Engineer: The target is a HEPN domain-containing protein from Micrococcales: MLDQAQAVLDGASSARNRMACWIARAALEEAVRARLAVKGRPPGSGAMRSLLTCFEVAYSDDPLLVDDAEYSWAGLSNACHQHAFELGPTAIEAQRLIDAVRRVATKTT
The starting design is an 88-residue minibinder: SASELREIFKGLSRSQKIRIFKYFLKFLLKELRRGNISSDSQEFLEDLEDYEDDDDDDFFDDDDFEEFDNLDEKLEKAVEIFEKLFSQ

Co-folded model of the target and the binder:
């Protein structure tokens, strides 16, 4: 999903920044679920708040990974929930959030 | 454009497309309630209102979307509404 978020951000769509952030939010959920499964904690059908609470516990020995997950979720929630006519994320902010999600998805233990 | 994004999304699995669509739908249904959606797009979104959860941080249940016929068409329509919303 992150490659698709990046491709949308690099494109010419009038909505590219906002759509890229929503795709990155989906990618963050996928990454968190995958990392919980690695710890033998397959996620239930819970809200992302519940998944992040489990993630913080399961990865308490890697606080930078947990910080990146919390940072990217909080930043994506803020960027994605603005009204269409409010100030949305800039391309730089969207890129920063995609980079944070990629760190969550790809960091080696 | 919607056709360019269809090519970008072509490599995604069905479950990945469902996850993106539910996030796009979450945003677009909020904009519908705010009165920001054009009249030609309202029927599409109104037919999908029953799938929305009211919680701010909750996800839609992915199983609610697994039986969708024409998922690619729905995703393309959502992108069109997104682009229209942020145009002009």
């Amino acid at each position: 999903m992150l490659d698709q978020a990046q491709a949308v951000l690099d494109g010419a769509s009038s909505a590219r920044n906002r759509m890229a952030c929503w795709i990155a939010r989906a990618a963050l959920e996928e990454a968190v679920r995958a990392r919980l499964a690695v710890k033998g904690r397959p996620p239930g059908s819970g809200a992302m708040r519940s998944l992040l609470t489990c993630f913080e516990v399961a990865y308490s020995d890697d606080p930078l990974l947990v910080d990146d997950a919390e940072y990217s979720w909080a930043g994506l929630s803020n960027a994605c929930h603005q009204h269409a006519f409010e100030l949305g994320p800039t391309a730089i902010e969207a890129q920063r959030l995609i980079d944070a999600v990629r760190r969550v998805a790809t960091k080696t233990t | 454009s919607a056709s360019e994004l269809r090519e970008i999304f072509k490599g995604l699995s069905r479950s990945q497309k469902i996850r993106i669509f539910k996030y796009f739908l979450k945003f677009l249904l909020k904009e519908l309630r705010r009165g920001n959606i054009s009249s030609d797009s309202q029927e599409f979104l109104e037919d999908l209102e029953d799938y929305e959860d009211d919680d701010d941080d909750d996800f839609f249940d992915d199983d609610d979307f697994e039986e969708f016929d024409n998922l690619d068409e729905k995703l393309e329509k959502a992108v069109e509404i997104f682009e229209k919303l942020f145009s002009q």
How does it sit?

Analyst: Nothing here is measured in a lab; every structure and effect is a computed prediction. Binder helix 1 lays Ile20, Tyr23, Phe24 and Phe27 across the target helix bearing Met19, Trp22 and Ile23. Binder helix 4 meets target Ser13, Ala15 and Met19, while binder Glu31, Arg34 and Asn36 reach the target's His83 to Phe85 loop.

Engineer: Tell me whether K30R/F86A leaves binding better or worse.

Analyst: Better, as predicted, so it becomes the running best. In helix 1, Lys30 only grazes target His81, whereas arginine hydrogen-bonds to the backbone of target Cys80. In helix 4, Ala86 keeps target Ser14 and Ala15 but releases Arg18, which binder Phe27 now touches. Either swap could be responsible.

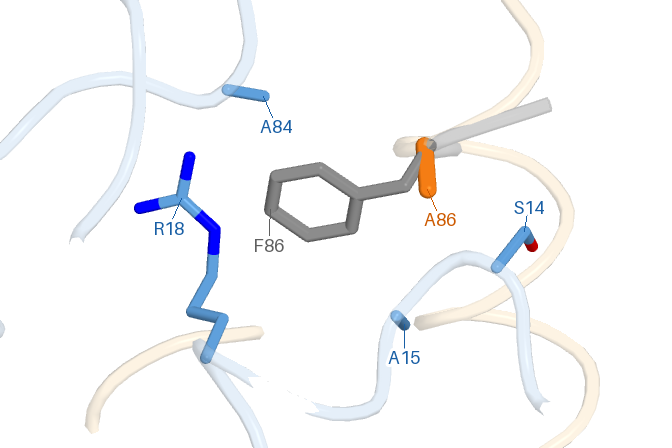
F86A beside target Ser14, Ala15, Arg18 and Ala84, with the old side chain gray, the new one orange and target residues blue. Here and below, any dashes link polar atoms that lie close in one sampled model; the discussion ignores those that don't recur across predictions.

Engineer: Explain what L5E/F82I does to binding.

Analyst: It leaves predicted binding about unchanged, so the running best stays. Loop residue 5 loses target Val8, and the smaller Ile82 in helix 4 loses target Arg18. Both still touch target Met19.

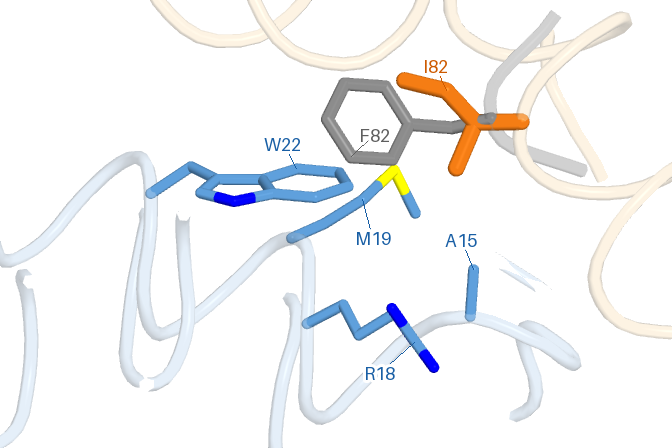
F82I with target Ala15, Arg18, Met19 and Trp22.

Engineer: Estimate whether F24E/R30K/L85F improves, impairs or maintains binding.

Analyst: It likely impairs it severely. Glu24 pairs with target Arg25 but abandons the Met19 and Ile23 that phenylalanine covers. Lys30 loses the backbone bond, Phe85 moves onto target Ala15 and Trp22, and the binder shifts. A charge probably suits that greasy patch poorly.

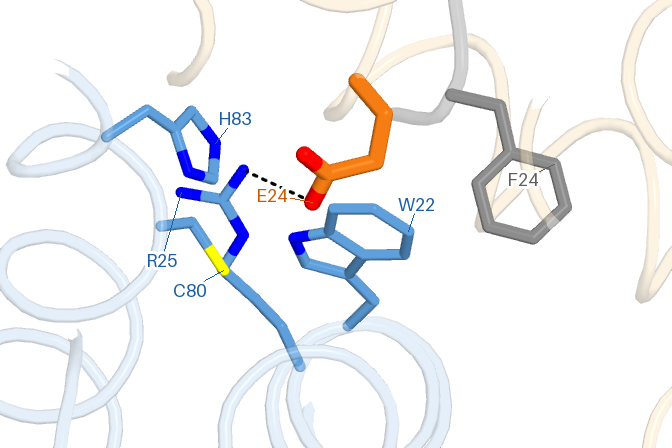
F24E near target Trp22 and Arg25, with the old binder laid onto the new pose.

Engineer: How does F24V/E83D alter the interaction?

Analyst: The modelled interaction is greatly diminished. Val24 reaches only target Trp22, losing Met19 and Ile23. Asp83 still hydrogen-bonds to target Ser13 and adds Ser14, so the missing ring is the likelier cause.

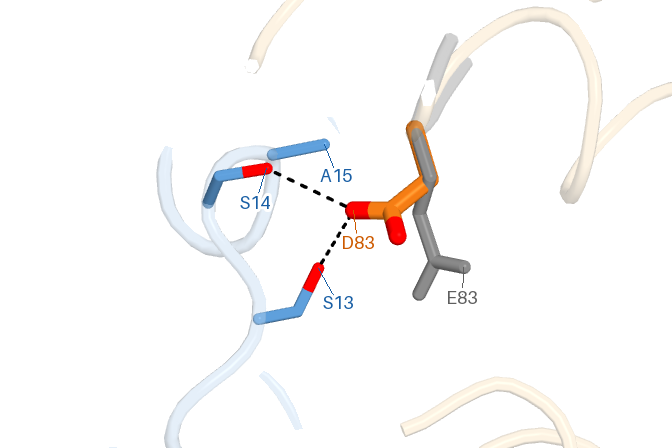
E83D with target Ser13, Ser14 and Ala15.

Engineer: Is F27W/A86S better or worse than the running best?

Analyst: Far worse, by prediction. Trp27 trades target Arg18 and Trp22 for Ala84, and Ser86 makes only glancing contact. Binder Tyr23 and Phe24 lose packing too, suggesting that the larger ring unsettles its neighbours.

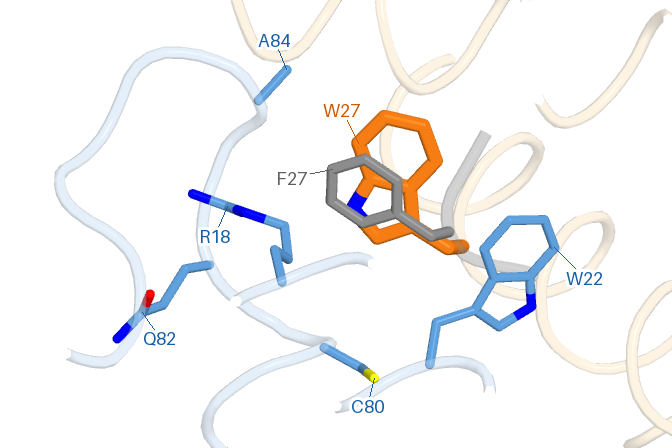
F27W among target Arg18, Trp22 and Ala84.

Engineer: What does Q16Y/F24Y/E83I do?

Analyst: It sharply impairs predicted binding, and no reliable placement emerges. The swaps remove Gln16, which bonds to target Glu30, and Glu83, which bonds to target Ser13, and add a hydroxyl at the nonpolar site of Phe24. Their effects cannot be separated.

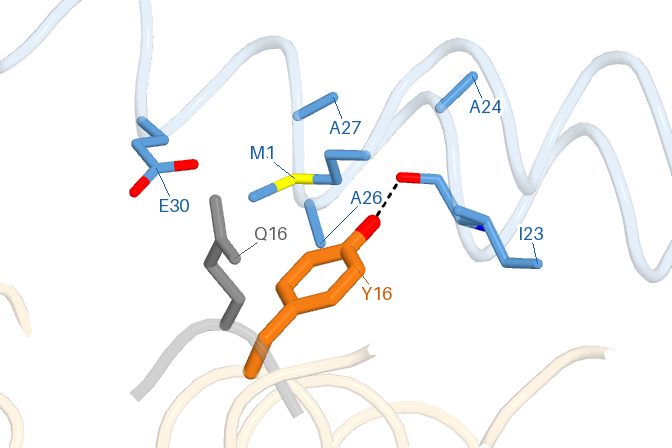
Q16Y near target Met1, Ile23 and Glu30.

Engineer: What is your estimate for L5E/D40E/D50E?

Analyst: It likely improves binding and becomes the running best. Glu5 gives up leucine's contacts with target Val8 and Met19, while positions 40 and 50 in helix 2 have no lasting target contact before or after. The contacts do not explain the gain.

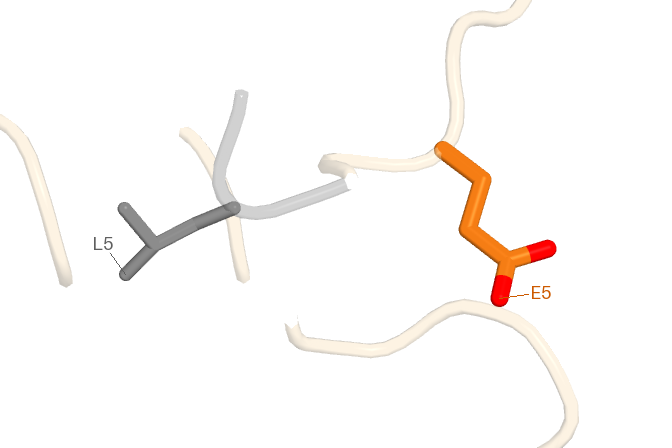
L5E, with the old binder laid onto the new pose and no target residue close enough to draw.

Engineer: State how I20V/D63E alters the interaction.

Analyst: It is essentially unaltered in the prediction, so neither swap is kept. Valine, one carbon smaller, still touches target Met1 and Ile23. Position 63 in helix 3 stays off the interface.

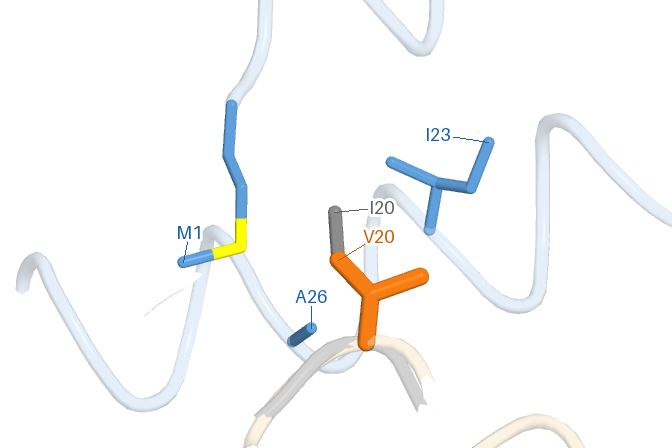
I20V with target Met1, Ile23 and Ala26.

Engineer: Tell me how N36E/F59M compares with the running best.

Analyst: It is predicted to bind far worse. Both loop positions loosen: Glu36 only brushes target Phe85, where asparagine rests against it, and Met59 loses phenylalanine's contact with target Ala47. These peripheral contacts may help hold the binder in place.

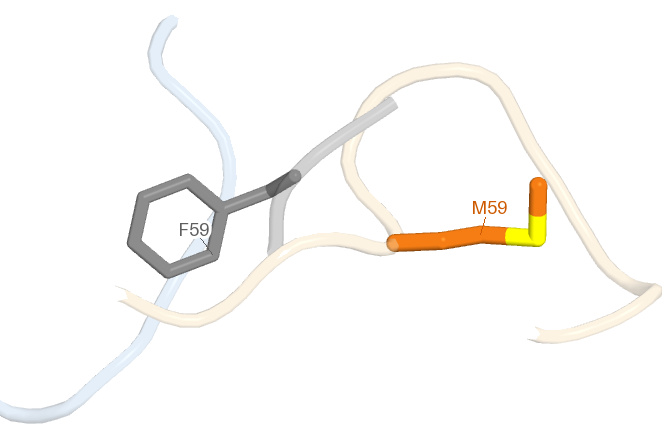
F59M, with the old binder laid onto the new pose and no target residue near enough to show.

Engineer: Explain the effect of R6K/S39P/F82I.

Analyst: It impairs computed binding. Ile82 keeps target Met19 and Trp22 but loses Ala15 and Arg18. Positions 6 and 39 make no steady target contact, though proline could disturb helix 2. Since an earlier mutant tolerates F82I, the blame is uncertain.

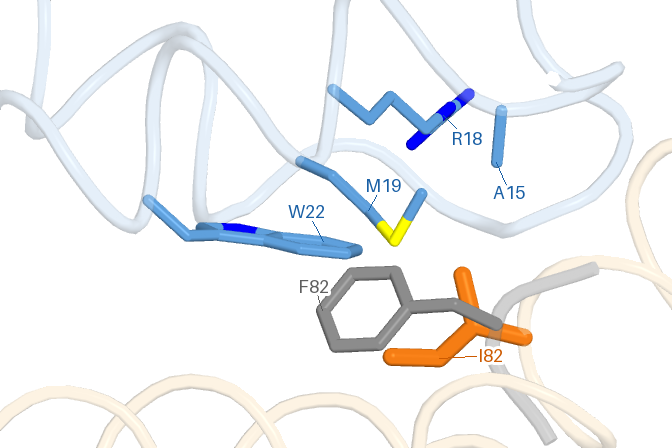
F82I beside target Ala15, Arg18, Met19 and Trp22.

Engineer: Does I20V/K26L/D62E improve, impair or maintain binding?

Analyst: It likely impairs it greatly. Leu26 loses lysine's packing on target Trp22, Val20 moves toward that ring, and Glu62, like the aspartate, sits near the negative target Glu29. With I20V tolerated earlier, suspicion falls on the other swaps, especially K26L.

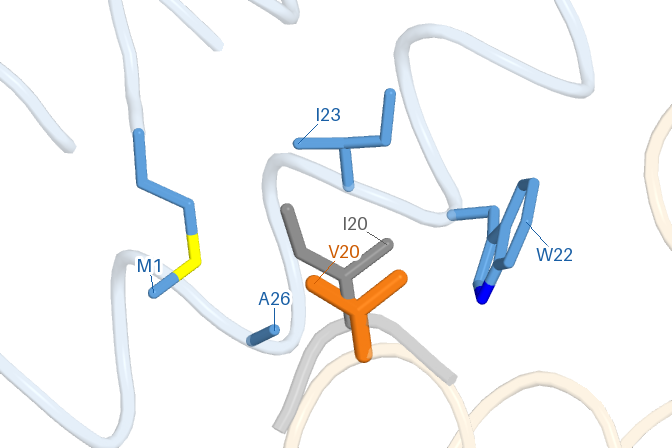
I20V with target Met1, Trp22, Ile23 and Ala26.

Engineer: How does R30F/D61E change the interaction?

Analyst: The predicted interaction is diminished. Arg30 only skims the target in the running best, and Phe30 settles against target His81. However, the longer Glu61 loses aspartate's hydrogen bond from the binder loop to target Ser45, a plausible cost.

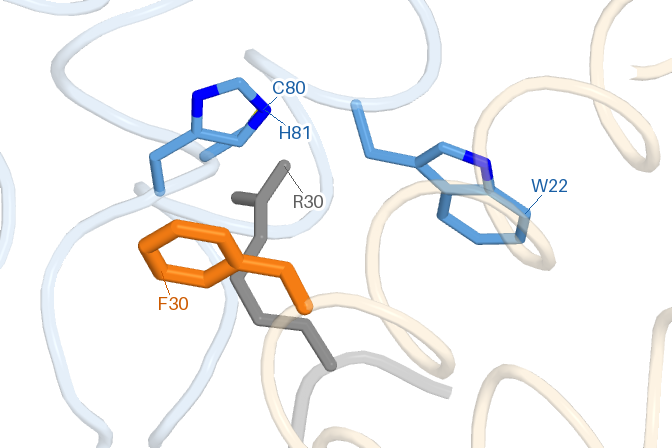
R30F near target Trp22, Cys80 and His81.

Engineer: Is Y23F/D57G/D61I better or worse?

Analyst: Far worse in the prediction, with no dependable bound arrangement. Each swap removes a polar link: Tyr23 to target Glu29, Asp57 to target Arg49, and Asp61 to target Ser45. Any of them could matter.

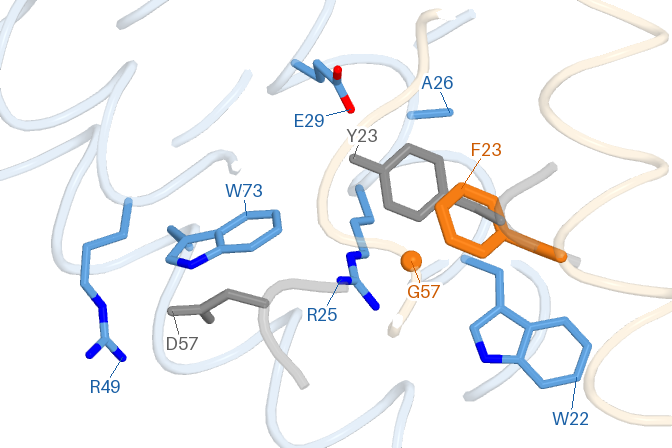
Y23F and D57G with target Trp22, Glu29, Arg49 and Trp73.

Engineer: Explain what F24L/R34F/V79I does.

Analyst: It strongly impairs modelled binding, and the binder shifts. Leu24 loses target Ile23. Phe34 touches target His83 and Phe85 but cannot make arginine's hydrogen bond, while Ile79 keeps target Met19. Staying hydrophobic may not be enough at position 24.

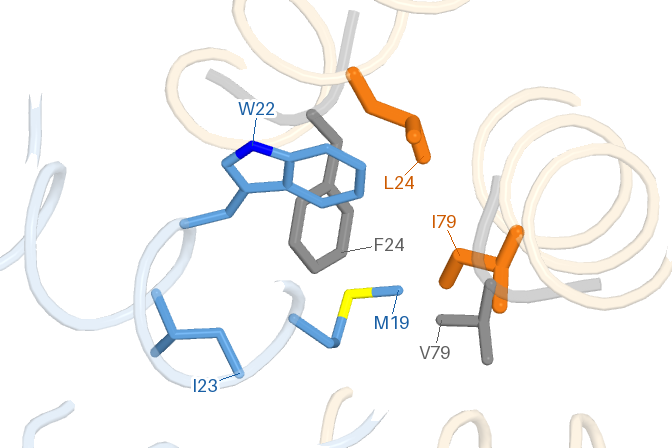
F24L and V79I against target Met19, Trp22 and Ile23.

Engineer: Estimate the effect of I20V/D69E.

Analyst: It likely maintains binding, and the running best stands. Val20 again preserves the contacts with target Met1 and Ile23, and loop position 69 has no steady partner on the target.

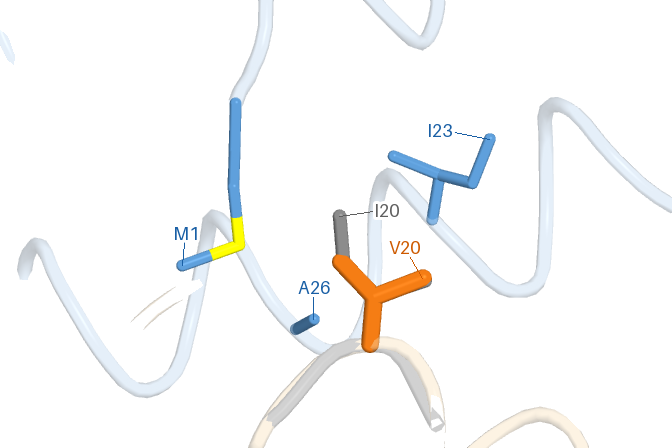
I20V beside target Met1, Ile23 and Ala26.

Engineer: State what R30K/F82I/A86M does to the interaction.

Analyst: It is diminished, as modelled. Lys30, like arginine, hardly engages the target. Ile82 loses target Ala15 and Arg18; Met86 touches both but leaves Ser14. Methionine may be a poor substitute for the ring's packing there.

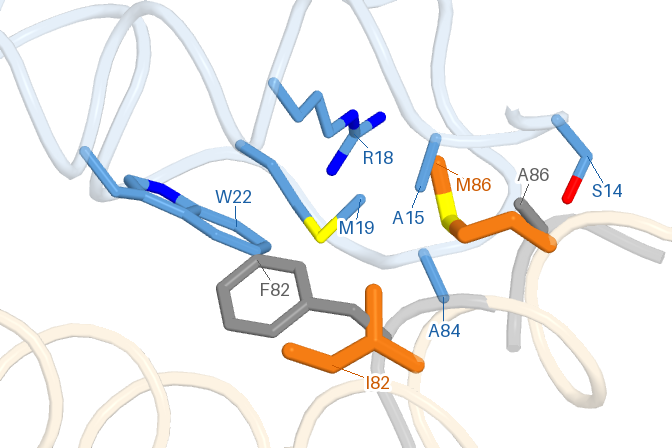
F82I and A86M around target Ser14, Ala15, Arg18 and Met19.

Engineer: Tell me whether E31S/R34S/V79A is better or worse.

Analyst: Much worse, by prediction. The short serines lose the hydrogen bonds to target His83 and the Ala84 backbone, and Ala79 scarcely reaches target Met19. Binder Glu83 also lets go of target Ser13 and Ser14. These sites seem to need more reach.

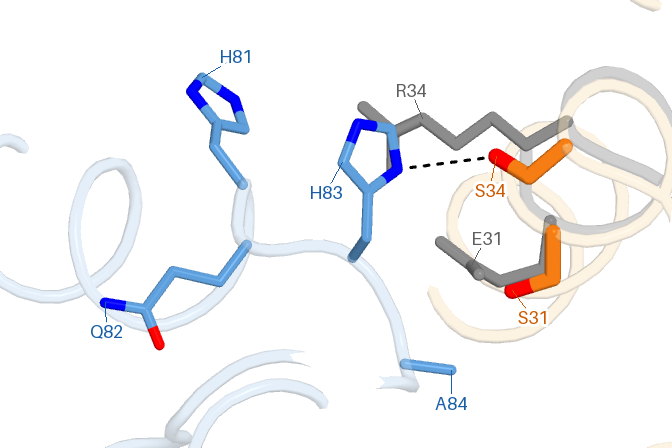
E31S and R34S by the target stretch from His81 to Ala84.

Engineer: What does F27W/V79F/E83W do to binding?

Analyst: It severely impairs predicted binding. Trp27 gains a bond to the backbone of target Gln82 but loses Arg18. Phe79 leaves target Met19, and Trp83 loses the bonds to target Ser13 and Ser14. The added bulk may keep helix 4 from seating.

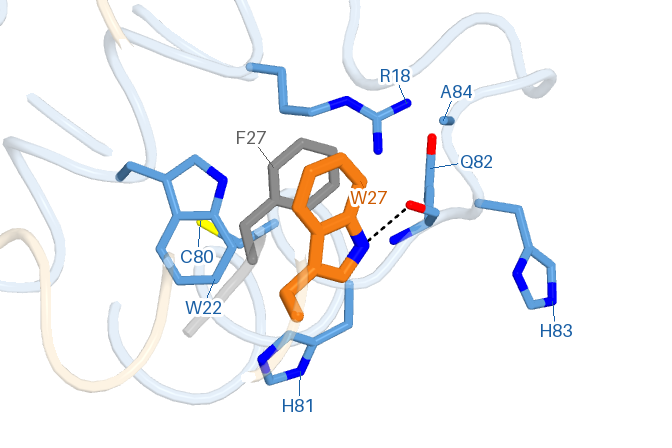
F27W with target Arg18, Trp22, His81, Gln82 and Ala84.

Engineer: And your estimate for N36H/D62N/V79T?

Analyst: It likely impairs binding greatly, and the binder shifts. Asn62 removes a negative charge near target Glu29, but His36 loses target Phe85 and Thr79 loses target Met19. Threonine resembles valine in shape, so its polarity may be the trouble.

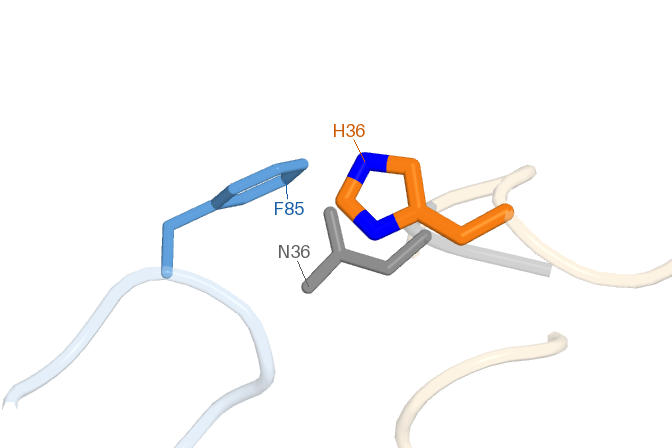
N36H beside target Phe85.

Engineer: Which design is best overall, and what does this target want?

Analyst: The best carries K30R/F86A and L5E/D40E/D50E, and is predicted to bind better than the start, with a confidently modelled interface: SASEEREIFKGLSRSQKIRIFKYFLKFLLRELRRGNISSESQEFLEDLEEYEDDDDDDFFDDDDFEEFDNLDEKLEKAVEIFEKLASQ

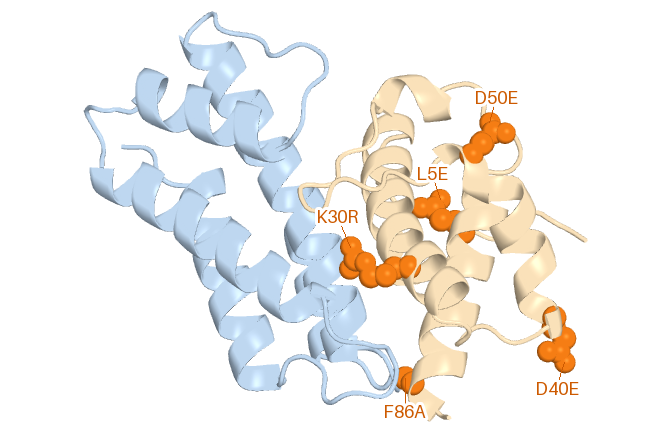
The final complex, with the target pale blue, the binder pale orange and side chains that differ from the start as orange spheres.

Analyst: The predictions favor binder Tyr23, Phe24 and Phe27 as an aromatic cluster around target Trp22, with compact, nonpolar Val79 and, less decisively, Phe82 on target Met19. Around that core they favor long polar side chains: Glu31 and Arg34 at target His83 and Ala84, and Glu83 at target Ser13. In the binder loops, they favor Asn36 on target Phe85, Asp57 at target Arg49 and Asp61 at target Ser45.

Arg30 and Ala86 are favored as a pair, and position 20 accepts isoleucine or valine. The predictions argue against replacing Phe24 or Val79, enlarging Phe27, or stripping the surrounding hydrogen bonds. Every mutant combines swaps, so each of these preferences is an inference.